# An antibody Fv against a Brumimicrobium oceani sorting-domain protein

The starting design is an antibody Fv that sits across the strands and loops of its target, the secretion system C-terminal sorting domain-containing protein of Brumimicrobium oceani. Nothing here is measured: structures and binding outcomes alike are computed.

Target: MNEDLQIKLIPNPNSGNFIFEINQANPKGSLYVYGVDGKLYYEQFVNQTQTRLDISLRNDLYLAVYKTHTEMQTTKLIIN

Starting design: VH: QVQLVQSGAEVKKPGSSVKVSCKASGGSFHKDQVSWVRQAPGQGLEWMGWIIVLIGMTNYAQKFQGRVIITADESSNTAYMELNSLKSEDTAVYYCAKGDYKKNGNGHYSSDNAFEIWGQGTMVTVSS VL: DIVLTQTPLSLPVSLGDQASISCRSSQSLLDEYGDNSLHWYLQKPGQSPKLLIYKDSERASGVPDRFSGSGSGTDFTLKISRVEAEDLGVYFCSQRDSGGPYTFGAGTKLELK

The two are predicted to dock like this:
């Protein structure tokens, strides 16, 4: 993989059940999920290009943040 | 356990600004929400705002909106609070504080943390 | 904003006394998980506040069992079964609404008679 870090949530919106996709071949990083209240609700080390997640959170807008040693990407996570 | 170490005491004139630093040692607070709380001499505690260090997202108490700027430098493990247009009633000890997040067994955190970790405080005196 | 009213503002005691400090909230502090989001701190002179009790009744690490919290919804009490010299200082209740604003009671000074 020779591109800048990109992340996808598939599907989004979702029910908390989705695929977290990373465009890099050997990712090493952590996923963080923050609420709009500024609280951290979920954290997971993610080292695969596709990971199925099942996160039990109330319907709301969240920020999903993926941080590697050198890079960071943020996307909206919509649970409905 | 992470310790929060703040910058030293400051004496300021009315109308100026102050910037107080809060550095984590003994661990990182990059994922954390960090709050600033102040205490005027002989008075109670007053929350000023928070920041999520990793992403720089902030929320300010209405009383300080427009005068306070909370920032963070994730790479230096440091948060900052800047208070502008200082008045004598801004004389206080300024604290940074955070929860100590604990995971349950599935990667989830308790969303209801108290302030378990406090900096030592920074006295800011505003006098002419 | 949620107002926390502490009583008394000053509580003179002798060592060995029982002590009771009240905190009343302007609205219910039950959160979405069924927990009361009410916390207690002790601030000794010249020191930062220190967490004693969180979520109404849970003692923080290293806090002696002579401290207990109780209450429901809007009315909360911190009790000290036998006051020791290291317990003297100012006690604050606090609440953490979802996302803020975070508010504190005015404090109760526990002091020797």
């Amino acid at each position: 993989m020779n591109e800048d870090l990109q992340i996808k949530l598939i599907p989004n919106p979702n029910s908390g059940n989705f695929i977290f996709e990373i465009n890099q071949a050997n990712p090493k990083g952590s996923l963080y999920v923050y609420g709009v209240d500024g609280k951290l609700y979920y954290e997971q080390f993610v080292n695969q290009t596709q990971t199925r997640l099942d996160i039990s959170l109330r319907n709301d807008l969240y920020l999903a943040v993926y941080k590697t040693h050198t890079e960071m990407q943020t996307t909206k996570l919509i649970i409905n | 356990q992470v310790q929060l170490v703040q910058s030293g005491a400051e004496v300021k004139k009315p109308g100026s600004s102050v910037k107080v630093s809060c550095k984590a040692s003994g661990g990182s607070f990059h994922k954390d929400q960090v709050s600033w709380v102040r205490q005027a001499p002989g008075q109670g505690l007053e929350w000023m705002g928070w920041i999520i260090v990793l992403i720089g997202m902030t929320n300010y108490a209405q009383k300080f909106q427009g005068r306070v700027i909370i920032t963070a430098d994730e790479s230096s493990n440091t948060a900052y609070m800047e208070l502008n247009s200082l008045k004598s009633e801004d004389t206080a000890v300024y604290y940074c504080a955070k929860g100590d997040y604990k995971k349950n067994g599935n990667g989830h955190y308790s969303s209801d943390n108290a302030f378990e970790i406090w900096g030592q405080g920074t006295m800011v005196t505003v006098s002419s | 904003d949620i107002v926390l009213t502490q009583t008394p503002l000053s509580l003179p005691v002798s060592l060995g006394d029982q002590a009771s400090i009240s905190c009343r909230s302007s609205q219910s502090l039950l959160d979405e998980y069924g927990d009361n989001s009410l916390h207690w701190y002790l601030q000794k002179p010249g020191q930062s506040p220190k967490l004693l009790i969180y979520k109404d009744s849970e003692r923080a690490s290293g806090v002696p069992d002579r401290f207990s919290g109780s209450g429901s919804g809007t009315d909360f009490t911190l009790k000290i079964s036998r006051v020791e010299a290291e317990d003297l200082g100012v006690y604050f209740c606090s609440q953490r609404d979802s996302g803020g604003p975070y508010t504190f009671g005015a404090g109760t000074k526990l002091e020797l008679k």

Numbering is sequential along each chain. Antibody residues are marked heavy or light; all others are the target's.

CDR-H1 reaches Tyr32 and Glu43, while CDR-H2 covers Gly38 and a largely nonpolar patch around Val65. CDR-H3 pairs with the backbone of Tyr41 and Glu43, and the light chain meets Lys39 and Arg58. Each round modifies the best design so far, the incumbent, and substitutions carry forward only where stated.

## Round 1: heavy Ile55 to Val, heavy Asn106 to Gln

Q: Heavy Ile55 rests on Val65; heavy Asn106 grazes Tyr42. What do close relatives do?

A: Predicted affinity holds about level. Valine contacts Leu63, Val65 and Met72, apparently an adequate nonpolar replacement, while glutamine still grazes Tyr42.

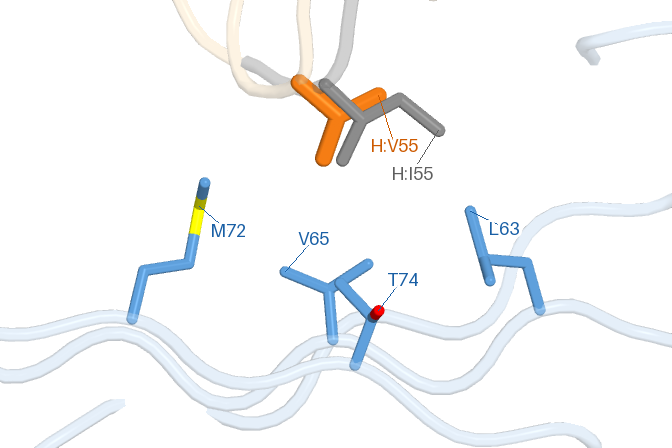
Heavy Ile55 to Val near Leu63, Val65 and Met72, with the old side chain gray, the new orange and the target blue. In every panel, a dashed line is a polar contact in that particular model; the discussion ignores those that don't recur across predictions.

## Round 2: heavy Asp32 to Gln, light Ser98 to Lys

Q: Heavy Asp32 has no stable contact; light Ser98 brushes Arg58. How does a more positive binder fare?

A: It is predicted to bind more weakly. Lysine forms a salt bridge with Asp60 and heavy Tyr101 meets Lys39, but heavy Leu54 leaves Met72. The cause is unclear.

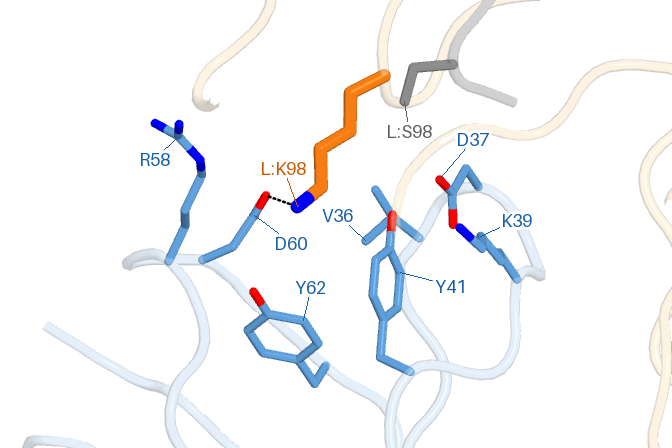
Light Ser98 to Lys near Arg58 and Asp60.

## Round 3: heavy Leu54 to Tyr, heavy Asn106 to Asp

Q: Heavy Leu54 lies against Tyr32, Lys67 and Met72; heavy Asn106 skims Tyr42. What follows?

A: Predicted affinity falls. Aspartate stays peripheral, and heavy Glu74 pairs with Lys67. Tyrosine keeps two partners but loses Met72, so its ring may fit less well.

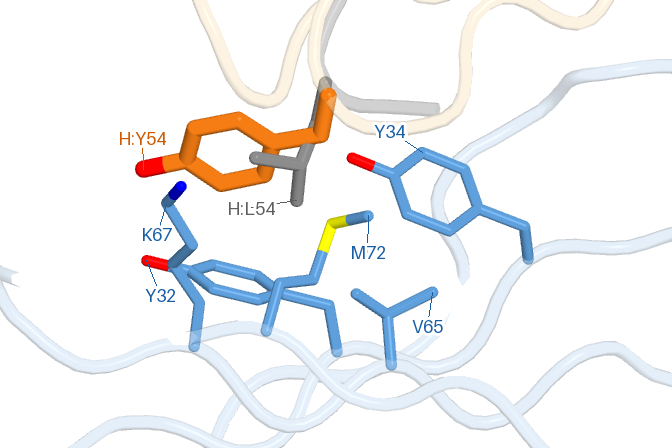
Heavy Leu54 to Tyr near Tyr32, Lys67 and Met72.

## Round 4: heavy His108 to Gly, light Asp56 to Ile

Q: Heavy His108 touches Tyr42 and Ile55; light Asp56 has no regular partner. Does replacing them matter?

A: By the score, hardly. Neither newcomer grips the target, and heavy Gly107 loses its Glu43 bond. New light-chain contacts with Arg58 and Asn59 may compensate.

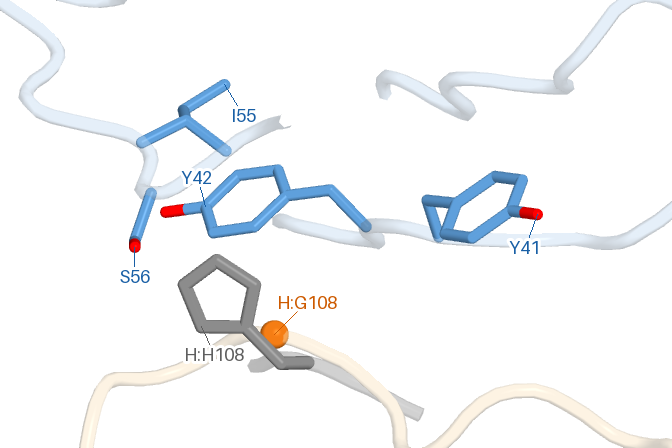
Heavy His108 to Gly near target Tyr42 and Ile55.

## Round 5: heavy Trp50 to Thr, heavy His108 to Asn

Q: Heavy Trp50 covers Asp37 and Gly38; heavy His108 meets target Tyr42 and Ile55. What if both shrink?

A: Predicted affinity falls steeply. Threonine makes no lasting contact, and asparagine only faint ones. Since round 4 tolerates losing histidine, removal of tryptophan's broad face is the likelier cause.

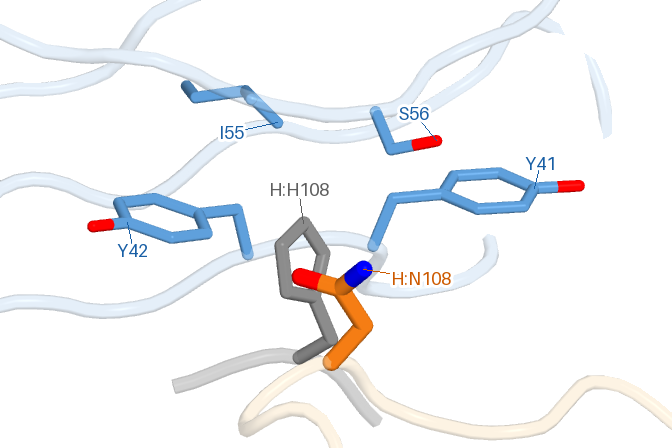
Heavy His108 to Asn near Tyr41, Tyr42 and Ser56.

## Round 6: heavy Val53 to Pro, light Leu38 to Val

Q: Neither original residue consistently touches the target. Do these substitutions register?

A: The design scores about the same, probably because both positions stay out of contact.

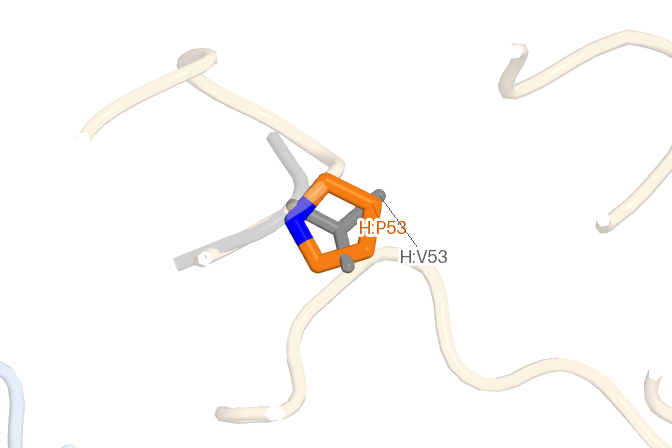
Heavy Val53 to Pro, with no target residue nearby.

## Round 7: heavy Trp50 to Arg, heavy Leu54 to Trp

Q: Heavy Trp50 lies over Asp37 and Gly38, heavy Leu54 against Tyr32, Lys67 and Met72. What do charge and bulk bring?

A: The design is far inferior by the score. Its placement on the target is too uncertain for contacts to explain why.

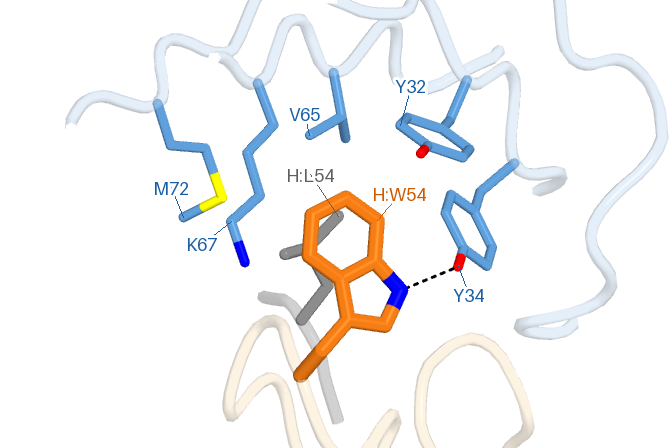
Heavy Leu54 to Trp near Tyr32, Lys67 and Met72.

## Round 8: heavy Gln33 to Leu, heavy Asn106 to Leu

Q: Heavy Gln33 hydrogen-bonds to the Gly38 backbone; heavy Asn106 brushes Tyr42. How do leucines compare?

A: The variant is predicted to bind more weakly. Heavy Leu33 touches Gly38 without bonding, heavy Leu106 is disengaged, and CDR-H3 loses its backbone bonds to Tyr41 and Glu43. The missing bonds plausibly explain the decline.

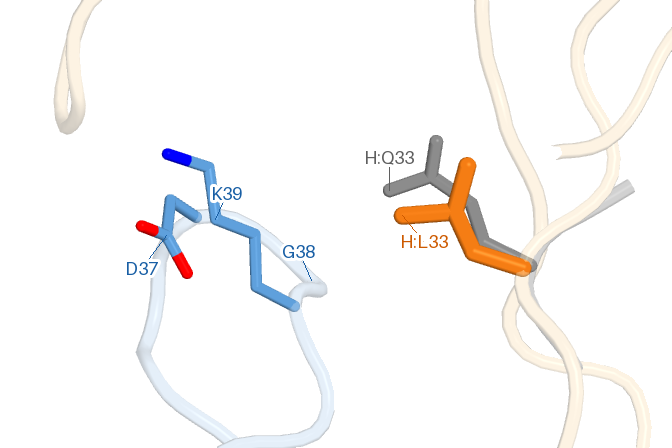
Heavy Gln33 to Leu near Asp37 and Gly38.

## Round 9: heavy Lys31 to Arg, light Arg96 to His

Q: Heavy Lys31 contacts Tyr32, Tyr34 and Leu40 and pairs with Glu43; light Arg96 abuts the like-charged Lys39. What changes?

A: Predicted affinity barely moves. Arginine preserves lysine's contacts, and histidine leaves Lys39. Reduced repulsion may be offset by lost packing and the loss of heavy Gly107's Glu43 bond.

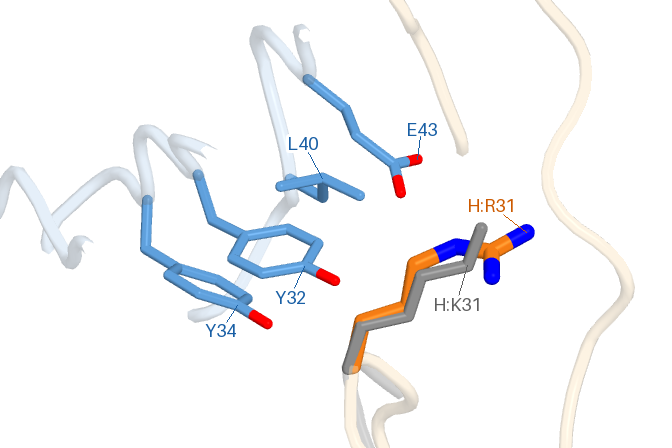
Heavy Lys31 to Arg near Tyr32, Leu40 and Glu43.

## Round 10: heavy Gly107 to Asp, light Glu32 to Asp

Q: Heavy Gly107 shares a backbone bond with Glu43; light Glu32 salt-bridges Arg58. How do aspartates fare?

A: They roughly tie the incumbent's score. The salt bridge survives, and the backbone bond disappears, suggesting it is dispensable.

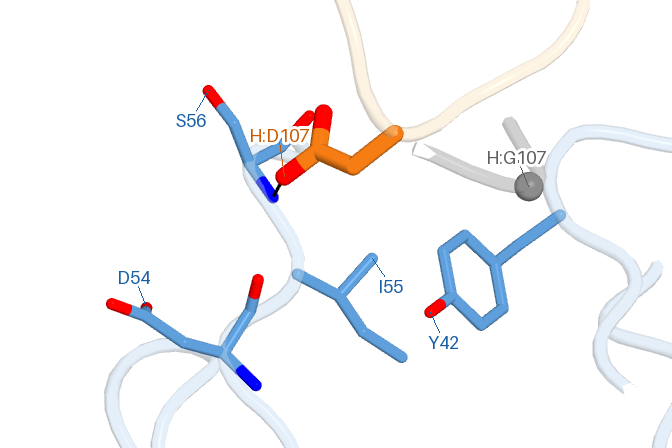
Heavy Gly107 to Asp near Tyr42 and Ser56, with the old binder overlaid on the new pose.

## Round 11: heavy Lys103 to Arg, heavy Tyr109 to Val

Q: Heavy Lys103 grazes Glu43; heavy Tyr109 touches Leu40 and bonds with Tyr41 and Glu43. What results?

A: Predicted affinity rises, and both substitutions carry forward. Arginine salt-bridges Glu43, while valine keeps the Tyr41 backbone bond and packs along Leu40 through Glu43. Arginine's reach or valine's preference for strands could be responsible.

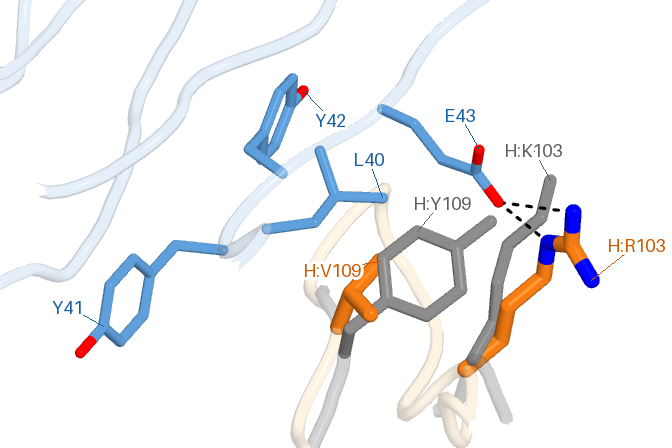
Heavy Lys103 to Arg and heavy Tyr109 to Val near Leu40 through Glu43.

## Round 12: heavy His108 to Lys, light Gly99 to Gln

Q: Heavy His108 now contacts target Tyr42, Ile55 and Ser56; light Gly99 skims Asp37. What do longer side chains do?

A: The design is inferior by the score. Glutamine finds no partner. Lysine keeps a hydrogen bond to the Ser56 backbone but loses the ring's packing, and its charge may suit this spot poorly.

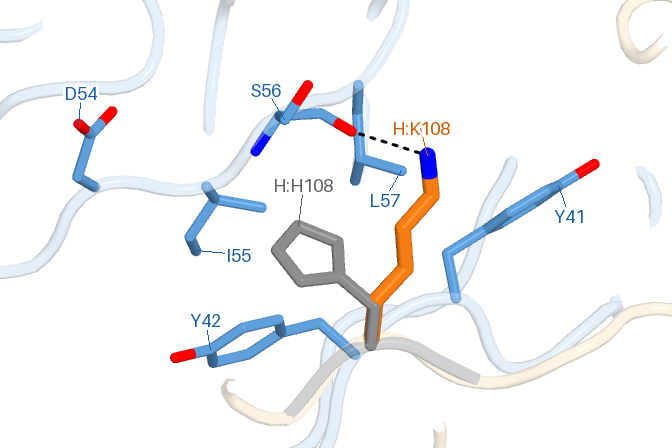
Heavy His108 to Lys near Tyr42 and Ser56.

## Round 13: heavy Leu54 to Arg, light Arg96 to Tyr

Q: Heavy Leu54 meets Tyr32, Lys67 and Met72; light Arg96 touches Lys39 and now bonds to the Asp37 backbone. What happens?

A: Predicted affinity falls sharply. Tyrosine keeps the Asp37 bond. Arginine bonds to Tyr32 as heavy His30 lets go, but leaves Met72 and puts positive charge beside Lys67, a likely penalty.

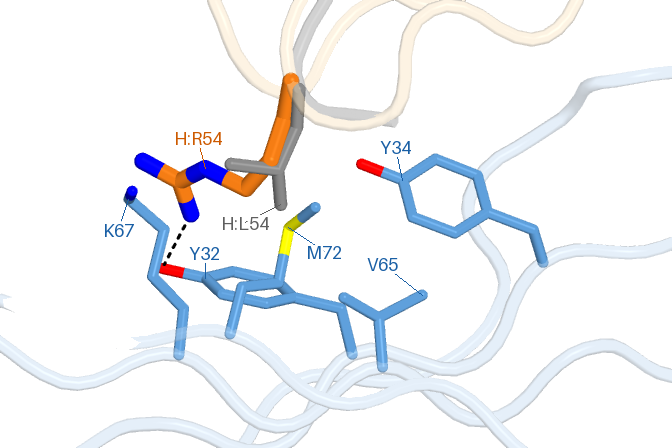
Heavy Leu54 to Arg near Tyr32 and Lys67.

## Round 14: heavy Gln33 to Pro, light Arg96 to Val

Q: Heavy Gln33 bonds to the Asp37 and Gly38 backbone; light Arg96 contacts Asp37 and Lys39. How do nonpolar replacements compare?

A: The variant is predicted to bind much more weakly. Proline merely grazes Gly38, valine is disengaged, and heavy His30 releases Tyr32. Losing the hydrogen bonds to the loop probably contributes.

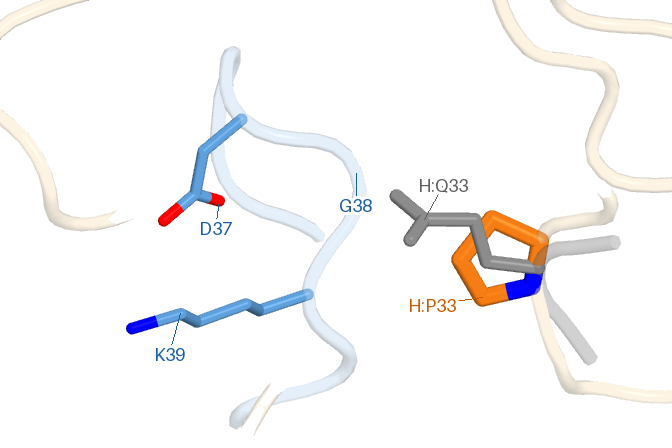
Heavy Gln33 to Pro near Asp37 and Gly38.

## Round 15: heavy Ile52 to Leu, heavy Gly107 to Tyr

Q: Heavy Ile52 rests on Tyr34 and Gly38; heavy Gly107 bonds to Glu43. Does the balance shift?

A: Predicted affinity is essentially unchanged. Leucine keeps both contacts. Tyrosine swaps the Glu43 bond for contacts with Tyr42, Ser56 and Leu57, apparently an even trade.

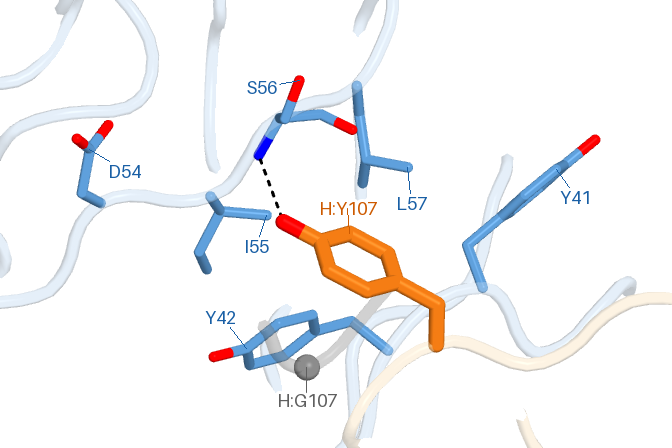
Heavy Gly107 to Tyr near Tyr42, Ser56 and Leu57, with the old binder overlaid on the new pose.

## Round 16: heavy Ile52 to Val, heavy His108 to Leu

Q: Heavy Ile52 touches Tyr34 and Gly38; heavy His108 meets target Tyr42, Ile55 and Ser56. What follows?

A: The design is predicted to bind more tightly and becomes the incumbent. Valine retains both partners, while leucine shifts onto Leu57. That hydrophobic pairing may help, though neither substitution is tested alone.

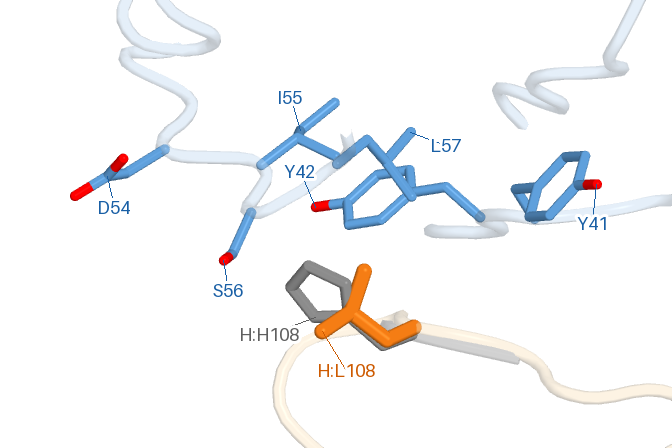
Heavy His108 to Leu near Tyr42 and Leu57.

## Round 17: heavy Lys102 to Arg, light Gly99 to Gln

Q: Heavy Lys102 lacks a regular partner; light Gly99 brushes Asp37. Is there any effect?

A: The score stays about level. Neither newcomer engages the target, though heavy Tyr101 bonds to the Leu40 backbone. Glutamine's apparent neutrality points to heavy Lys108 as round 12's problem.

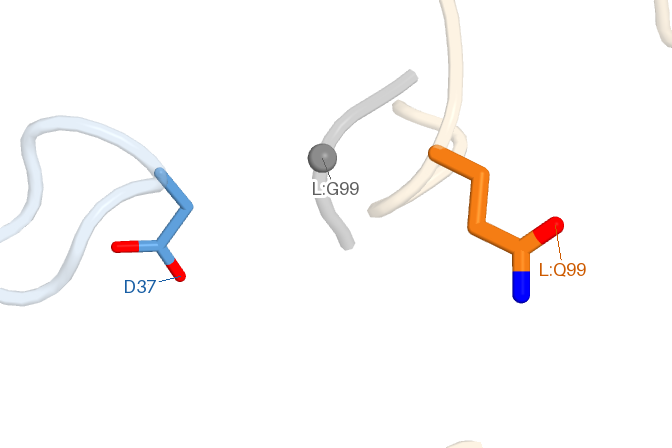
Light Gly99 to Gln near Asp37.

## Round 18: heavy Lys31 to Arg, heavy Gln33 to Ala

Q: Heavy Lys31 contacts Tyr32, Tyr34, Leu40 and Glu43; heavy Gln33 bonds to Asp37 and Gly38. How does this pair fare?

A: Predicted affinity falls. Arginine keeps lysine's contacts, as in round 9, so the likelier cause is alanine, which loses both hydrogen bonds.

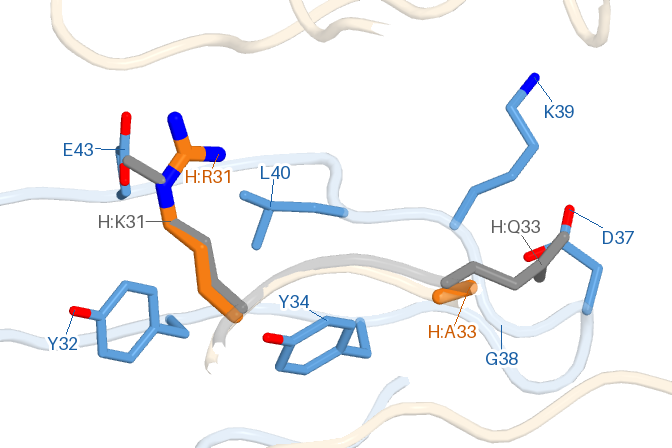
Heavy Lys31 to Arg and heavy Gln33 to Ala near Asp37, Gly38 and Glu43.

## The final design

The best design comes from round 16 and carries heavy Ile52 to Val, heavy Lys103 to Arg, heavy His108 to Leu and heavy Tyr109 to Val. It is far superior to the start by the score, and its interface is confidently predicted.

Final design: VH: QVQLVQSGAEVKKPGSSVKVSCKASGGSFHKDQVSWVRQAPGQGLEWMGWIVVLIGMTNYAQKFQGRVIITADESSNTAYMELNSLKSEDTAVYYCAKGDYKRNGNGLVSSDNAFEIWGQGTMVTVSS VL: DIVLTQTPLSLPVSLGDQASISCRSSQSLLDEYGDNSLHWYLQKPGQSPKLLIYKDSERASGVPDRFSGSGSGTDFTLKISRVEAEDLGVYFCSQRDSGGPYTFGAGTKLELK

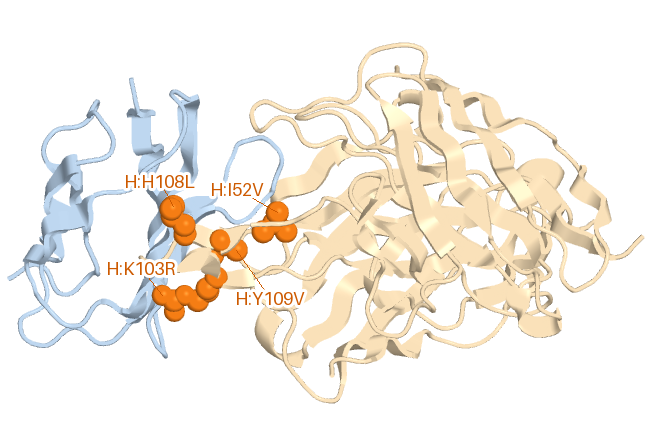
The final complex, target pale blue and binder pale orange, with substituted side chains as orange spheres.

## What this target wants

The predictions favor a broad aromatic at heavy 50 and a hydrogen-bonding glutamine at heavy 33, both against Asp37 and Gly38. Aliphatic residues suit heavy 52, 54 and 55, which cover Tyr32, Tyr34, Val65 and Met72.

Near Glu43, they favor positive charge: lysine or arginine at heavy 31, and arginine at heavy 103, which packs against Glu43 in the final model. Valine suits heavy 109, bonded to the Tyr41 backbone, and leucine suits heavy 108, beside Leu57. Either acidic residue at light 32 pairs with Arg58.

They disfavor replacing heavy Trp50, removing heavy Gln33's amide, placing aromatics or arginine at heavy 54, and putting lysine at heavy 108. Because every substitution comes paired with another, these preferences for single positions remain inferences.